The target is a chagasin domain-containing protein (proteinase inhibitor family I42) from an unclassified Lentisphaerota bacterium: MHSRLFFFILLFASGMIASAKDFSIRVQQEKDNITPGGDIPVRVLMEYPPEYQPCAWLLTAFQPDVPEEFLKALGLMEKLSRAARPEWRYVNFSTTWFPAAERAAKEKRITLRTTEKWPPGDYRIVLRILFRRKVSPSPGTDKYIGSPVSFTIE

The starting binder is a nanobody, numbered sequentially rather than by an antibody scheme: QVQLQESGGGLVQPGGSLRLSCAASGSDFDIILMGWYRQAPGKQREQVATIFNNGAPDYADSVKGRFTISRDNAKNTVYLQMNSLKPEDTAVYYCNAIYDVTPLGTEDSWGQGTQVTVSS

The two are predicted to dock like this:
Amino acid sequence: MHSRLFFFILLFASGMIASAKDFSIRVQQEKDNITPGGDIPVRVLMEYPPEYQPCAWLLTAFQPDVPEEFLKALGLMEKLSRAARPEWRYVNFSTTWFPAAERAAKEKRITLRTTEKWPPGDYRIVLRILFRRKVSPSPGTDKYIGSPVSFTIE
Amino acid sequence: QVQLQESGGGLVQPGGSLRLSCAASGSDFDIILMGWYRQAPGKQREQVATIFNNGAPDYADSVKGRFTISRDNAKNTVYLQMNSLKPEDTAVYYCNAIYDVTPLGTEDSWGQGTQVTVSS
């Protein structure tokens, strides 16, 4: 039975990457502190089977992992999942398809854009990559692989 | 569990148009991706068009410029406007929805399929 928890993919002390079998991502950030309206550029390094390709990326925020006013400020309260425990409540709030010409890469540069509406505070946002089969893609074979991106808005 | 109700298939002449609809119910879950897949006789099921909950679409090359996918999140409904239909578009069209059932754990549901036949 495989865990459905996202691995903290950061290199272990020994340099190993914790990953799901056959798929992994690792996020590298050049900065983790911004002023309001700033952006967080990230490099996403990906390992995946040759019959798959990265097709899209999306952002997921868990309610306790963002400033209290974040969801209200971005008009996301109605999209919040209805889990009984607050720490399990989340929202998928940004999605982008990779252009078809870019779906063979093992590395992507992605910019997590914020706006002036994002309140100051500490953020832990999960960046997920959608991997699809190149031939006969289907939802049953799709893989969503995530890694956290942490930063502070001062 | 998300349930999907499809409608809009039928018989149409080449160059004609059809509009498929797929309504999702039981949506206590965030439905992050909805879309259409098709299967012609003797062929594997293939993606036609998919759309994220923010309205961003992705199309198979064979339908770009002819088909338009759209989504009404208030109704949890996805639409496929099919214009300039060709005989090779003949297939059973299946709706699919992908949704999170646990924190970052996803599942999908399929509709029963609706037949589209393009014949002169």

The site spans several target strands and neighbouring loops. The binder's CDR2 lies against target T95 and W97, its CDR3 reaches target F62, Y90 and R128, and its framework meets the stretch from target R132 to P139. Every structure and every effect on binding here comes from computation, not experiment. Each candidate is built from the incumbent, the best design so far, and compared with it.

## Candidate 1

Problem: Binder I32 rests against target N92 and Y144, while binder D58 lies on target W97 and forms a salt bridge with R103. Is I32→L/D58→F predicted to be favourable for binding?

Solution: No, strongly unfavourable, and no reliable pose emerges. Phenylalanine cannot keep the salt bridge, which may matter, but either substitution could be responsible. The starting design stays.

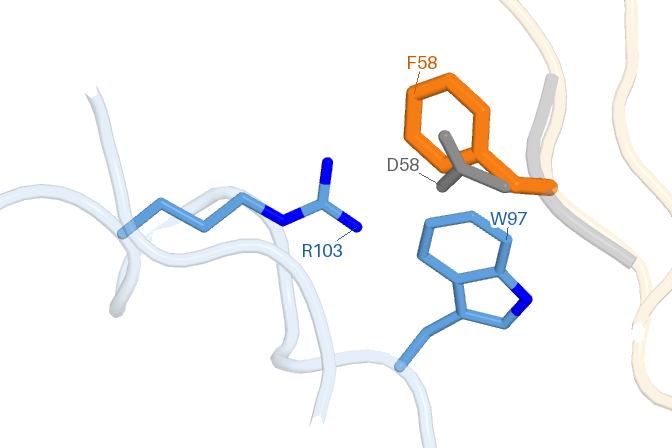
D58→F laid onto the incumbent's pose, with the old side chain in gray, the new one in orange, and target W97 and R103 in blue. Here and below, any dashes link polar atoms that lie close in one sampled model; some don't hold up in repeat predictions, and the text doesn't count them.

## Candidate 2

Problem: Besides I32, beside target N92 and Y144, the binder has N96 against target P139. Might I32→L/N96→R be expected to bind more poorly?

Solution: Yes, far poorer binding is expected, again without a trustworthy pose. Suspicion falls on the shared I32→L, although it is never tested alone.

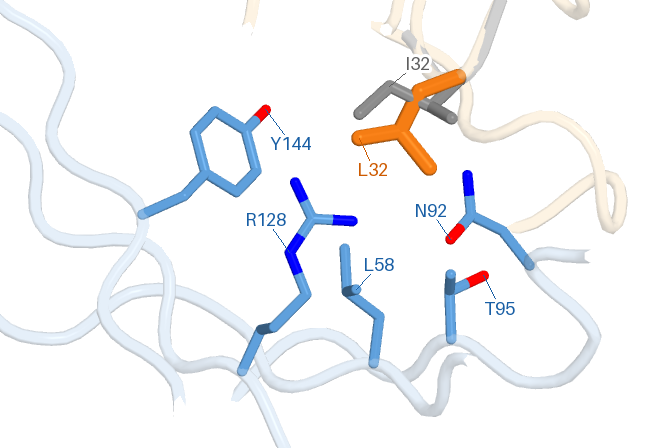
I32→L laid onto the incumbent's pose, near target L58, N92 and Y144.

## Candidate 3

Problem: Binder D30 hydrogen-bonds to target N92, and binder N53 grazes target N92 and T95. Is the predicted effect of D30→V/N53→D on affinity positive, negative, or null?

Solution: About null, so the incumbent stays. The pose shifts, V30 settles against target S81 and Y90, and D53 now bonds to target N92. One hydrogen bond may simply replace the other.

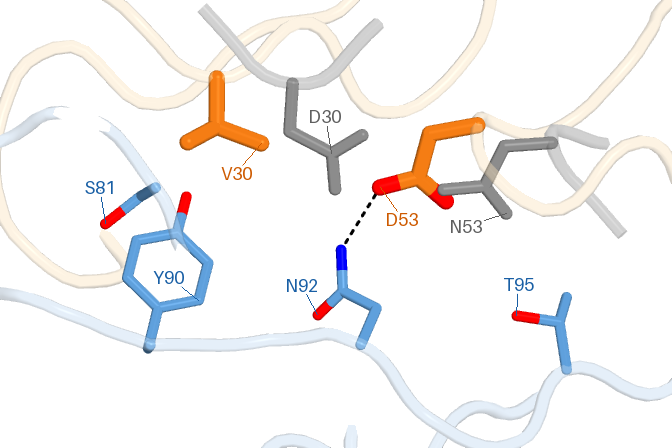
D30→V/N53→D with target S81, Y90, N92 and T95.

## Candidate 4

Problem: Consider P103→D, at a CDR3 proline that contacts target F62 and W88. Does it raise, lower, or preserve predicted binding?

Solution: It raises it, and D103 is carried forward. The aspartate only brushes target R4 and W88, so its contacts do not explain the gain. Removing proline's ring may let the loop adjust, and binder L104 does pick up target Y90.

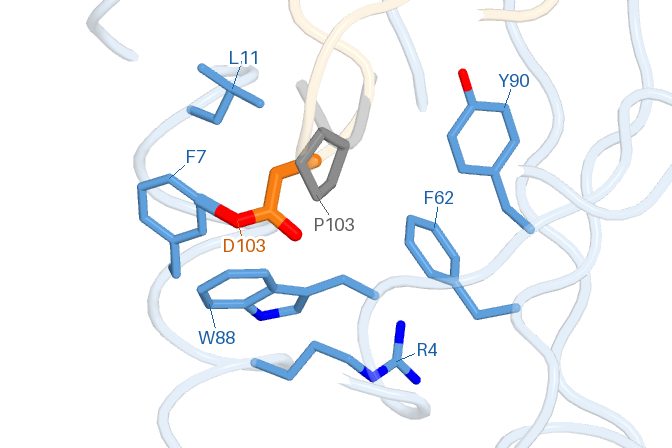
P103→D with target R4, F62, W88 and Y90.

## Candidate 5

Problem: Binder F52 sits against target A56, T95 and W97, and binder I98 against target P139 and Y144. Would F52→L/I98→M be a favourable change in the model?

Solution: No, unfavourable, and the pair is dropped. L52 trades target A56 for T96, and M98 adds target D142. Binder I32 changes partners and binder N54 loses a hydrogen bond to target T95, which might outweigh the new contacts.

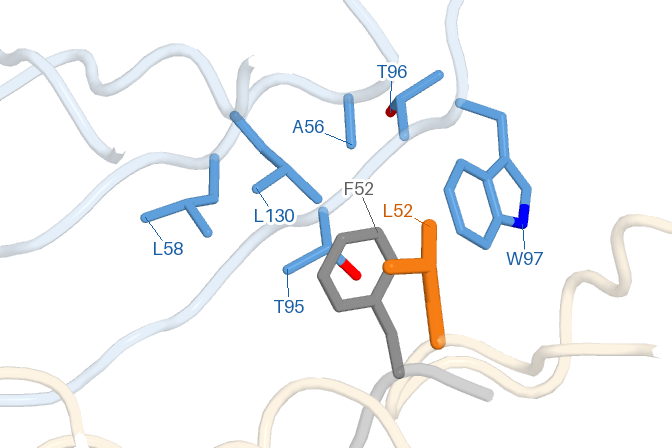
F52→L with target A56, T95, T96 and W97.

## Candidate 6

Problem: Binder D28 is at the edge of target R82, while binder N54 hydrogen-bonds to the backbone and side chain of target T95. Should we expect D28→S/N54→F to bind more poorly?

Solution: Yes, poorer binding is expected. In a shifted pose, S28 has no lasting partner and F54 leans on target L76, N92 and F93. That packing may be a poor trade for the amide's hydrogen bonds, though neither substitution is isolated.

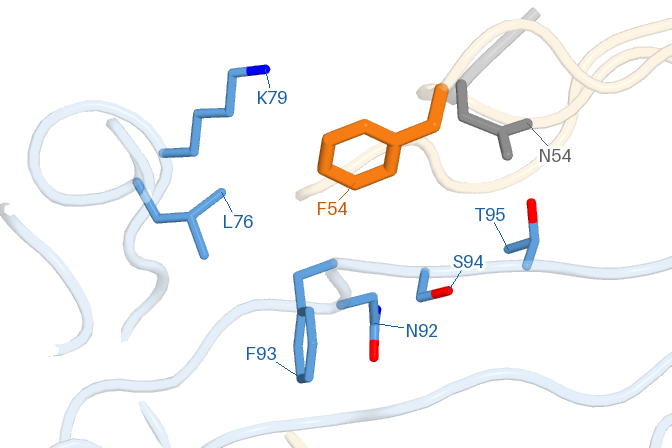
N54→F with target L76, N92, F93 and T95.

## Candidate 7

Problem: Binder F52 contacts target A56, T95 and W97, and binder L104 contacts target T60, F62, Y90 and R128. Is the computed effect of F52→L/L104→Q on affinity positive, negative, or null?

Solution: Positive, and both join the incumbent. The pose shifts: L52 lies along target T95, T96 and W97, Q104 moves to target A84, and binder I32 finds target L58. Since F52→L also appears in a losing pair, its partner or the new pose probably matters.

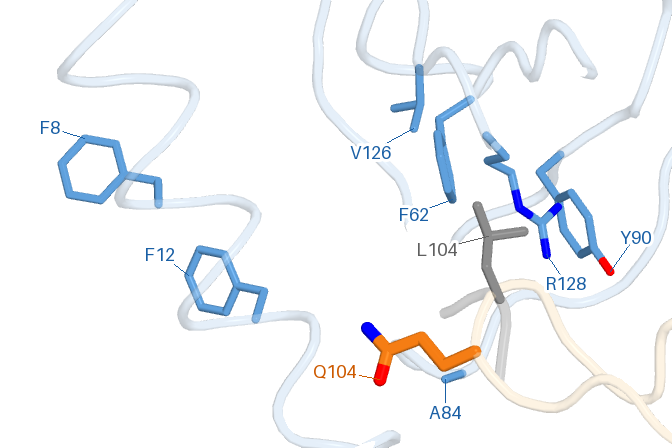
L104→Q with target F62, A84, Y90 and R128.

## Candidate 8

Problem: Consider L33→I/G105→R. Binder L33 touches target W97, and G105 has no regular partner. Does the pair raise, lower, or preserve modelled binding?

Solution: It raises it, and both are kept. I33 still touches target W97, and R105 makes no lasting contact. Elsewhere, binder D108 gains a salt bridge with target R132, so the benefit may be indirect.

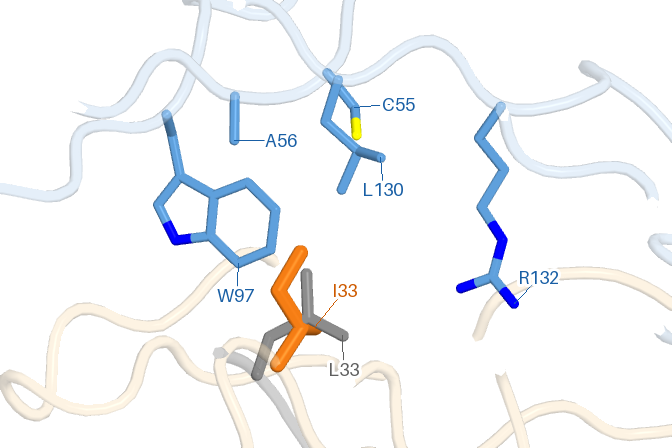
L33→I with target A56, W97, L130 and R132.

## Candidate 9

Problem: Binder T50 and D58 both lie against target W97, and D58 pairs with target R103. Could you say whether T50→L/D58→E is predicted to be favourable?

Solution: Neutral, neither favourable nor harmful, so it is not adopted. Both residues still reach target W97, and glutamate keeps the salt bridge. A longer acid apparently does the same job.

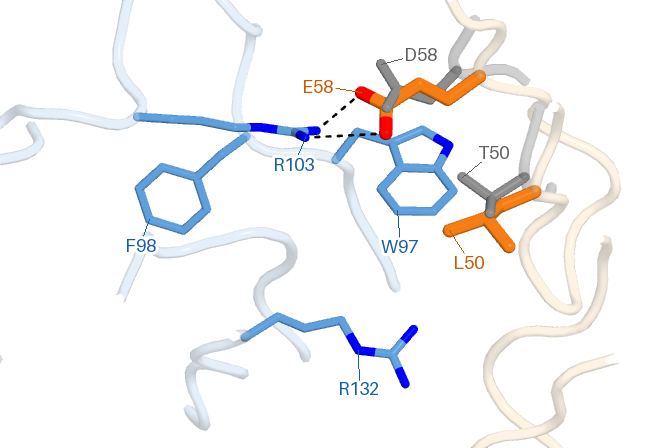
T50→L/D58→E with target W97 and R103.

## Candidate 10

Problem: Binder T102 nestles against target A83 and A84. Might T102→W be expected to bind more poorly?

Solution: Yes, it should bind less well. W102 hardly reaches target A83, and neighbouring binder D103 loses its contacts with target F62, A83 and the A84 backbone. The large ring probably unseats this part of the loop.

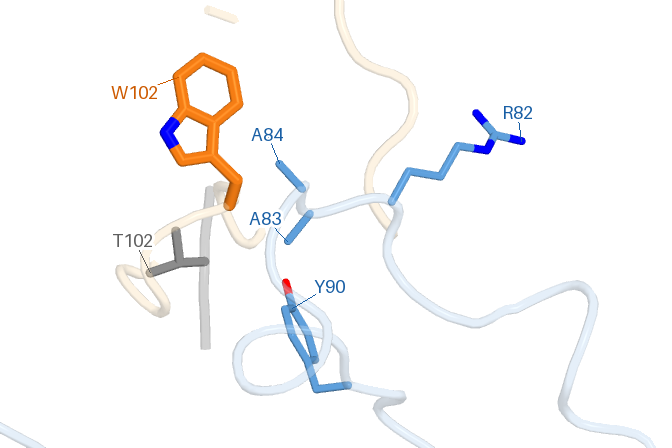
T102→W with target R82, A83, A84 and Y90.

## Candidate 11

Problem: Binder R105 has no regular partner. Binder D108 pairs with target R132 and bonds to the G140 backbone, close to the like-charged D142. Is the predicted effect of R105→W/D108→W positive, negative, or null?

Solution: Negative. The pose shifts, W105 finds no partner, and W108 rests on target P139 and G140. Losing the aspartate's polar bonds plausibly costs more than escaping the nearby negative charge saves.

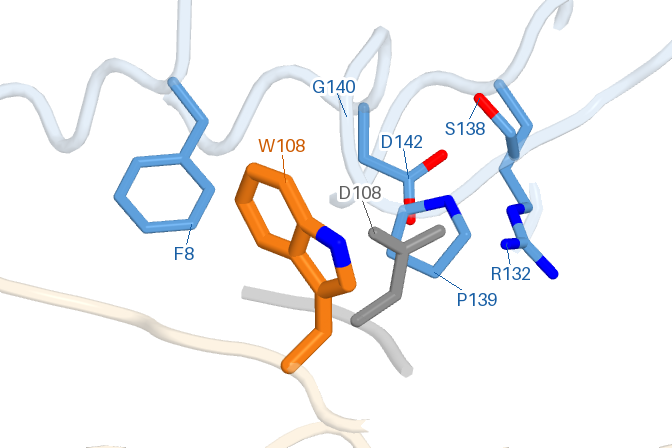
D108→W with target R132, P139, G140 and D142.

## Candidate 12

Problem: Consider I33→Y/L52→K. Both binder residues contact target W97, and L52 also covers T95 and T96. Does this raise, lower, or preserve predicted binding?

Solution: It lowers it sharply, leaving no dependable pose. A bulkier ring and a charge may both suit this greasy patch poorly, but their effects cannot be separated.

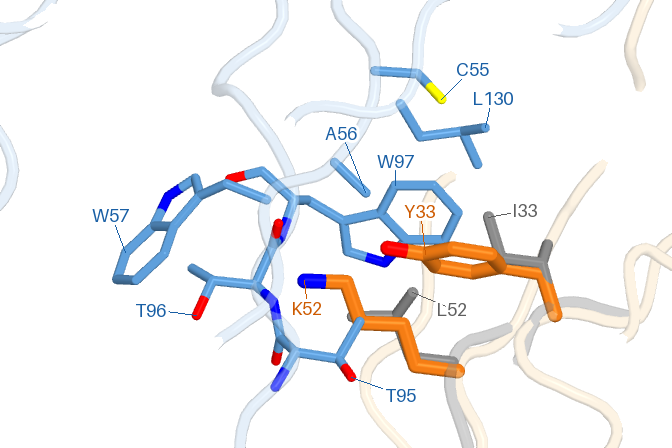
I33→Y/L52→K laid onto the incumbent's pose, with target T95, T96 and W97.

## Candidate 13

Problem: Binder I33 touches target W97. Binder D103 now contacts target F62, A83 and Y90, bonds to the A84 backbone, and uses its own backbone to bond with Y90 and R128. Is I33→L/D103→P, which restores two starting residues, predicted to be favourable?

Solution: No, unfavourable. L33 keeps target W97, and P103 keeps F62, Y90 packing and the R128 bond. Proline has neither a backbone NH nor a carboxylate, however, and the bonds to target Y90 and A84 disappear. Binder T102 and Q104 also let go of the target's A83–A84 loop, a likely part of the cost.

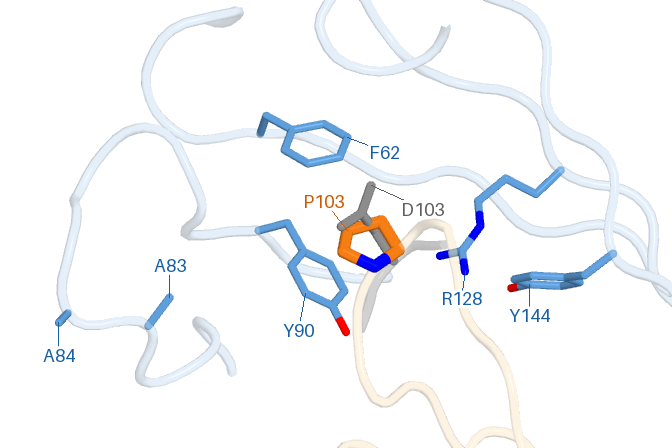
D103→P with target F62, A83, A84, Y90 and R128.

## Candidate 14

Problem: Binder D100 hydrogen-bonds to target Y90 and N92 and pairs with R128, while binder V101 skims target R82. Might D100→R/V101→A be expected to bind more poorly?

Solution: Yes, much poorer binding is expected. R100 merely leans on target S81 and Y90, and A101 has no steady partner. Reversing the charge beside target R128 is the likeliest cause, though it is not tested alone.

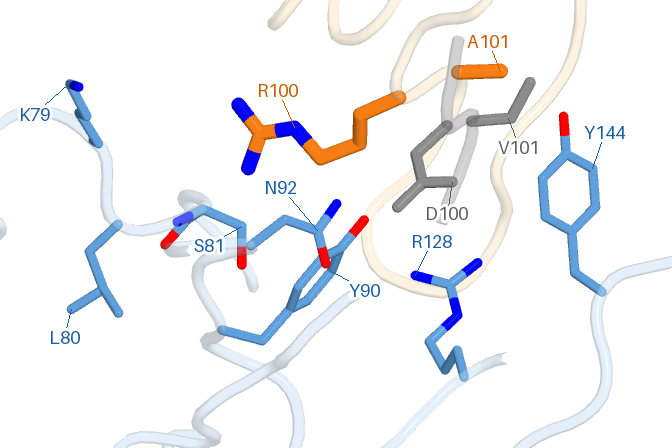
D100→R/V101→A with target S81, Y90, N92 and R128.

## Candidate 15

Problem: Binder T106 rests on target Y144. Is the modelled effect of T106→L on affinity positive, negative, or null?

Solution: Essentially null, and threonine stays. Leucine touches the same ring, so extra hydrophobic bulk seems to add little.

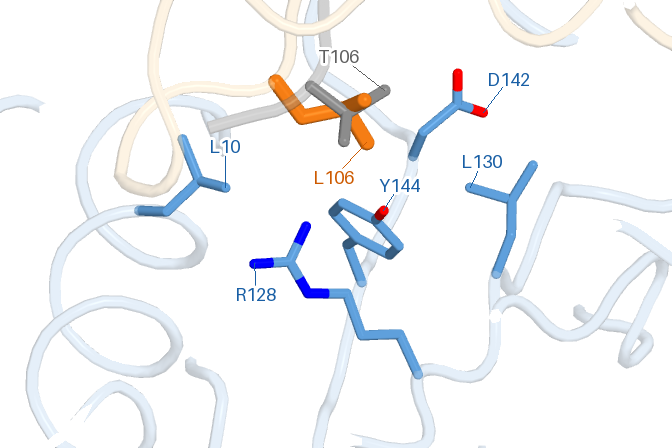
T106→L with target L130, D142 and Y144.

## Candidate 16

Problem: Consider R105→T, at a binder position without a lasting target contact. Does it raise, lower, or preserve predicted binding?

Solution: It preserves it, and the incumbent stays. Threonine finds no partner either, although binder T102 regains a backbone bond to target Y90. The arginine's charge therefore seems unnecessary for the gain in candidate 8.

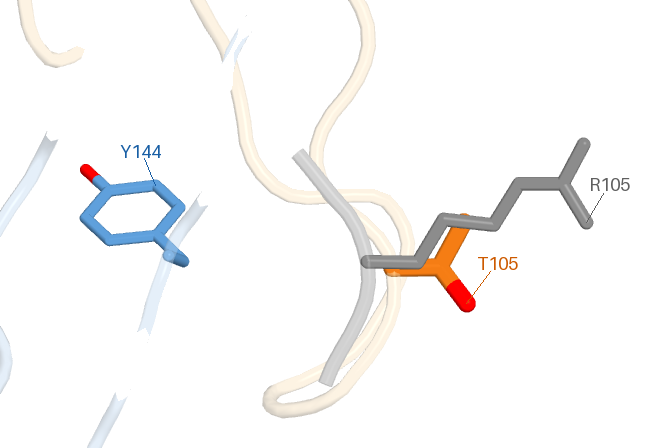
R105→T with target Y144.

## Candidate 17

Problem: Binder N53 grazes target T95, and binder Q104 rests against target A84. Is N53→S/Q104→W predicted to be a favourable change?

Solution: No, unfavourable. Neither new residue holds a steady contact, binder T102 loses target A83, and binder D103 loses its backbone bond to target Y90. The tryptophan may disturb the loop, though the serine could contribute.

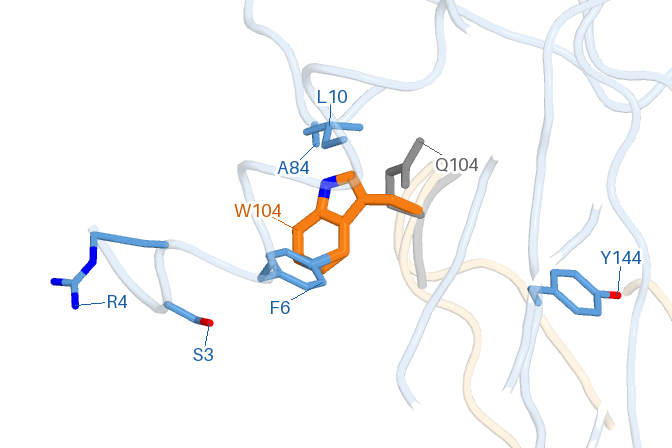
Q104→W with target R4, F6, A84 and Y144.

## The design and its target

The best design overall is candidate 8, which carries L33→I/F52→L/P103→D/L104→Q/G105→R. It has a confidently modelled interface and is predicted to bind far better than the start: QVQLQESGGGLVQPGGSLRLSCAASGSDFDIIIMGWYRQAPGKQREQVATILNNGAPDYADSVKGRFTISRDNAKNTVYLQMNSLKPEDTAVYYCNAIYDVTDQRTEDSWGQGTQVTVSS

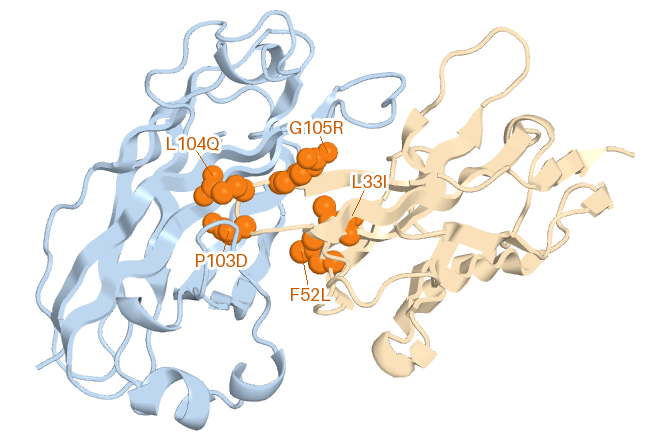
The final complex, with the target pale blue, the binder pale orange, and side chains that differ from the start as orange spheres.

The predictions favour acidic binder residues facing the target's arginines: D100 at R128, D108 at R132, and aspartate or glutamate at binder position 58 for target R103. Every candidate that removes one of these charges fares worse, though each also carries a second substitution.

Around target T95 and W97, they favour moderate hydrophobic side chains at binder positions 33 and 52, with N54 supplying a hydrogen bond. Binder I32, against target L58, is safest left alone.

At target A83, A84 and Y90, they favour the polar CDR3 run of T102, D103 and Q104. Binder positions 105 and 106 appear more tolerant. The things to avoid are tryptophan at 102 and proline at 103, and, on the evidence of paired substitutions, tryptophan at 104 or 108, a positive charge at 100, and tyrosine at 33 together with lysine at 52.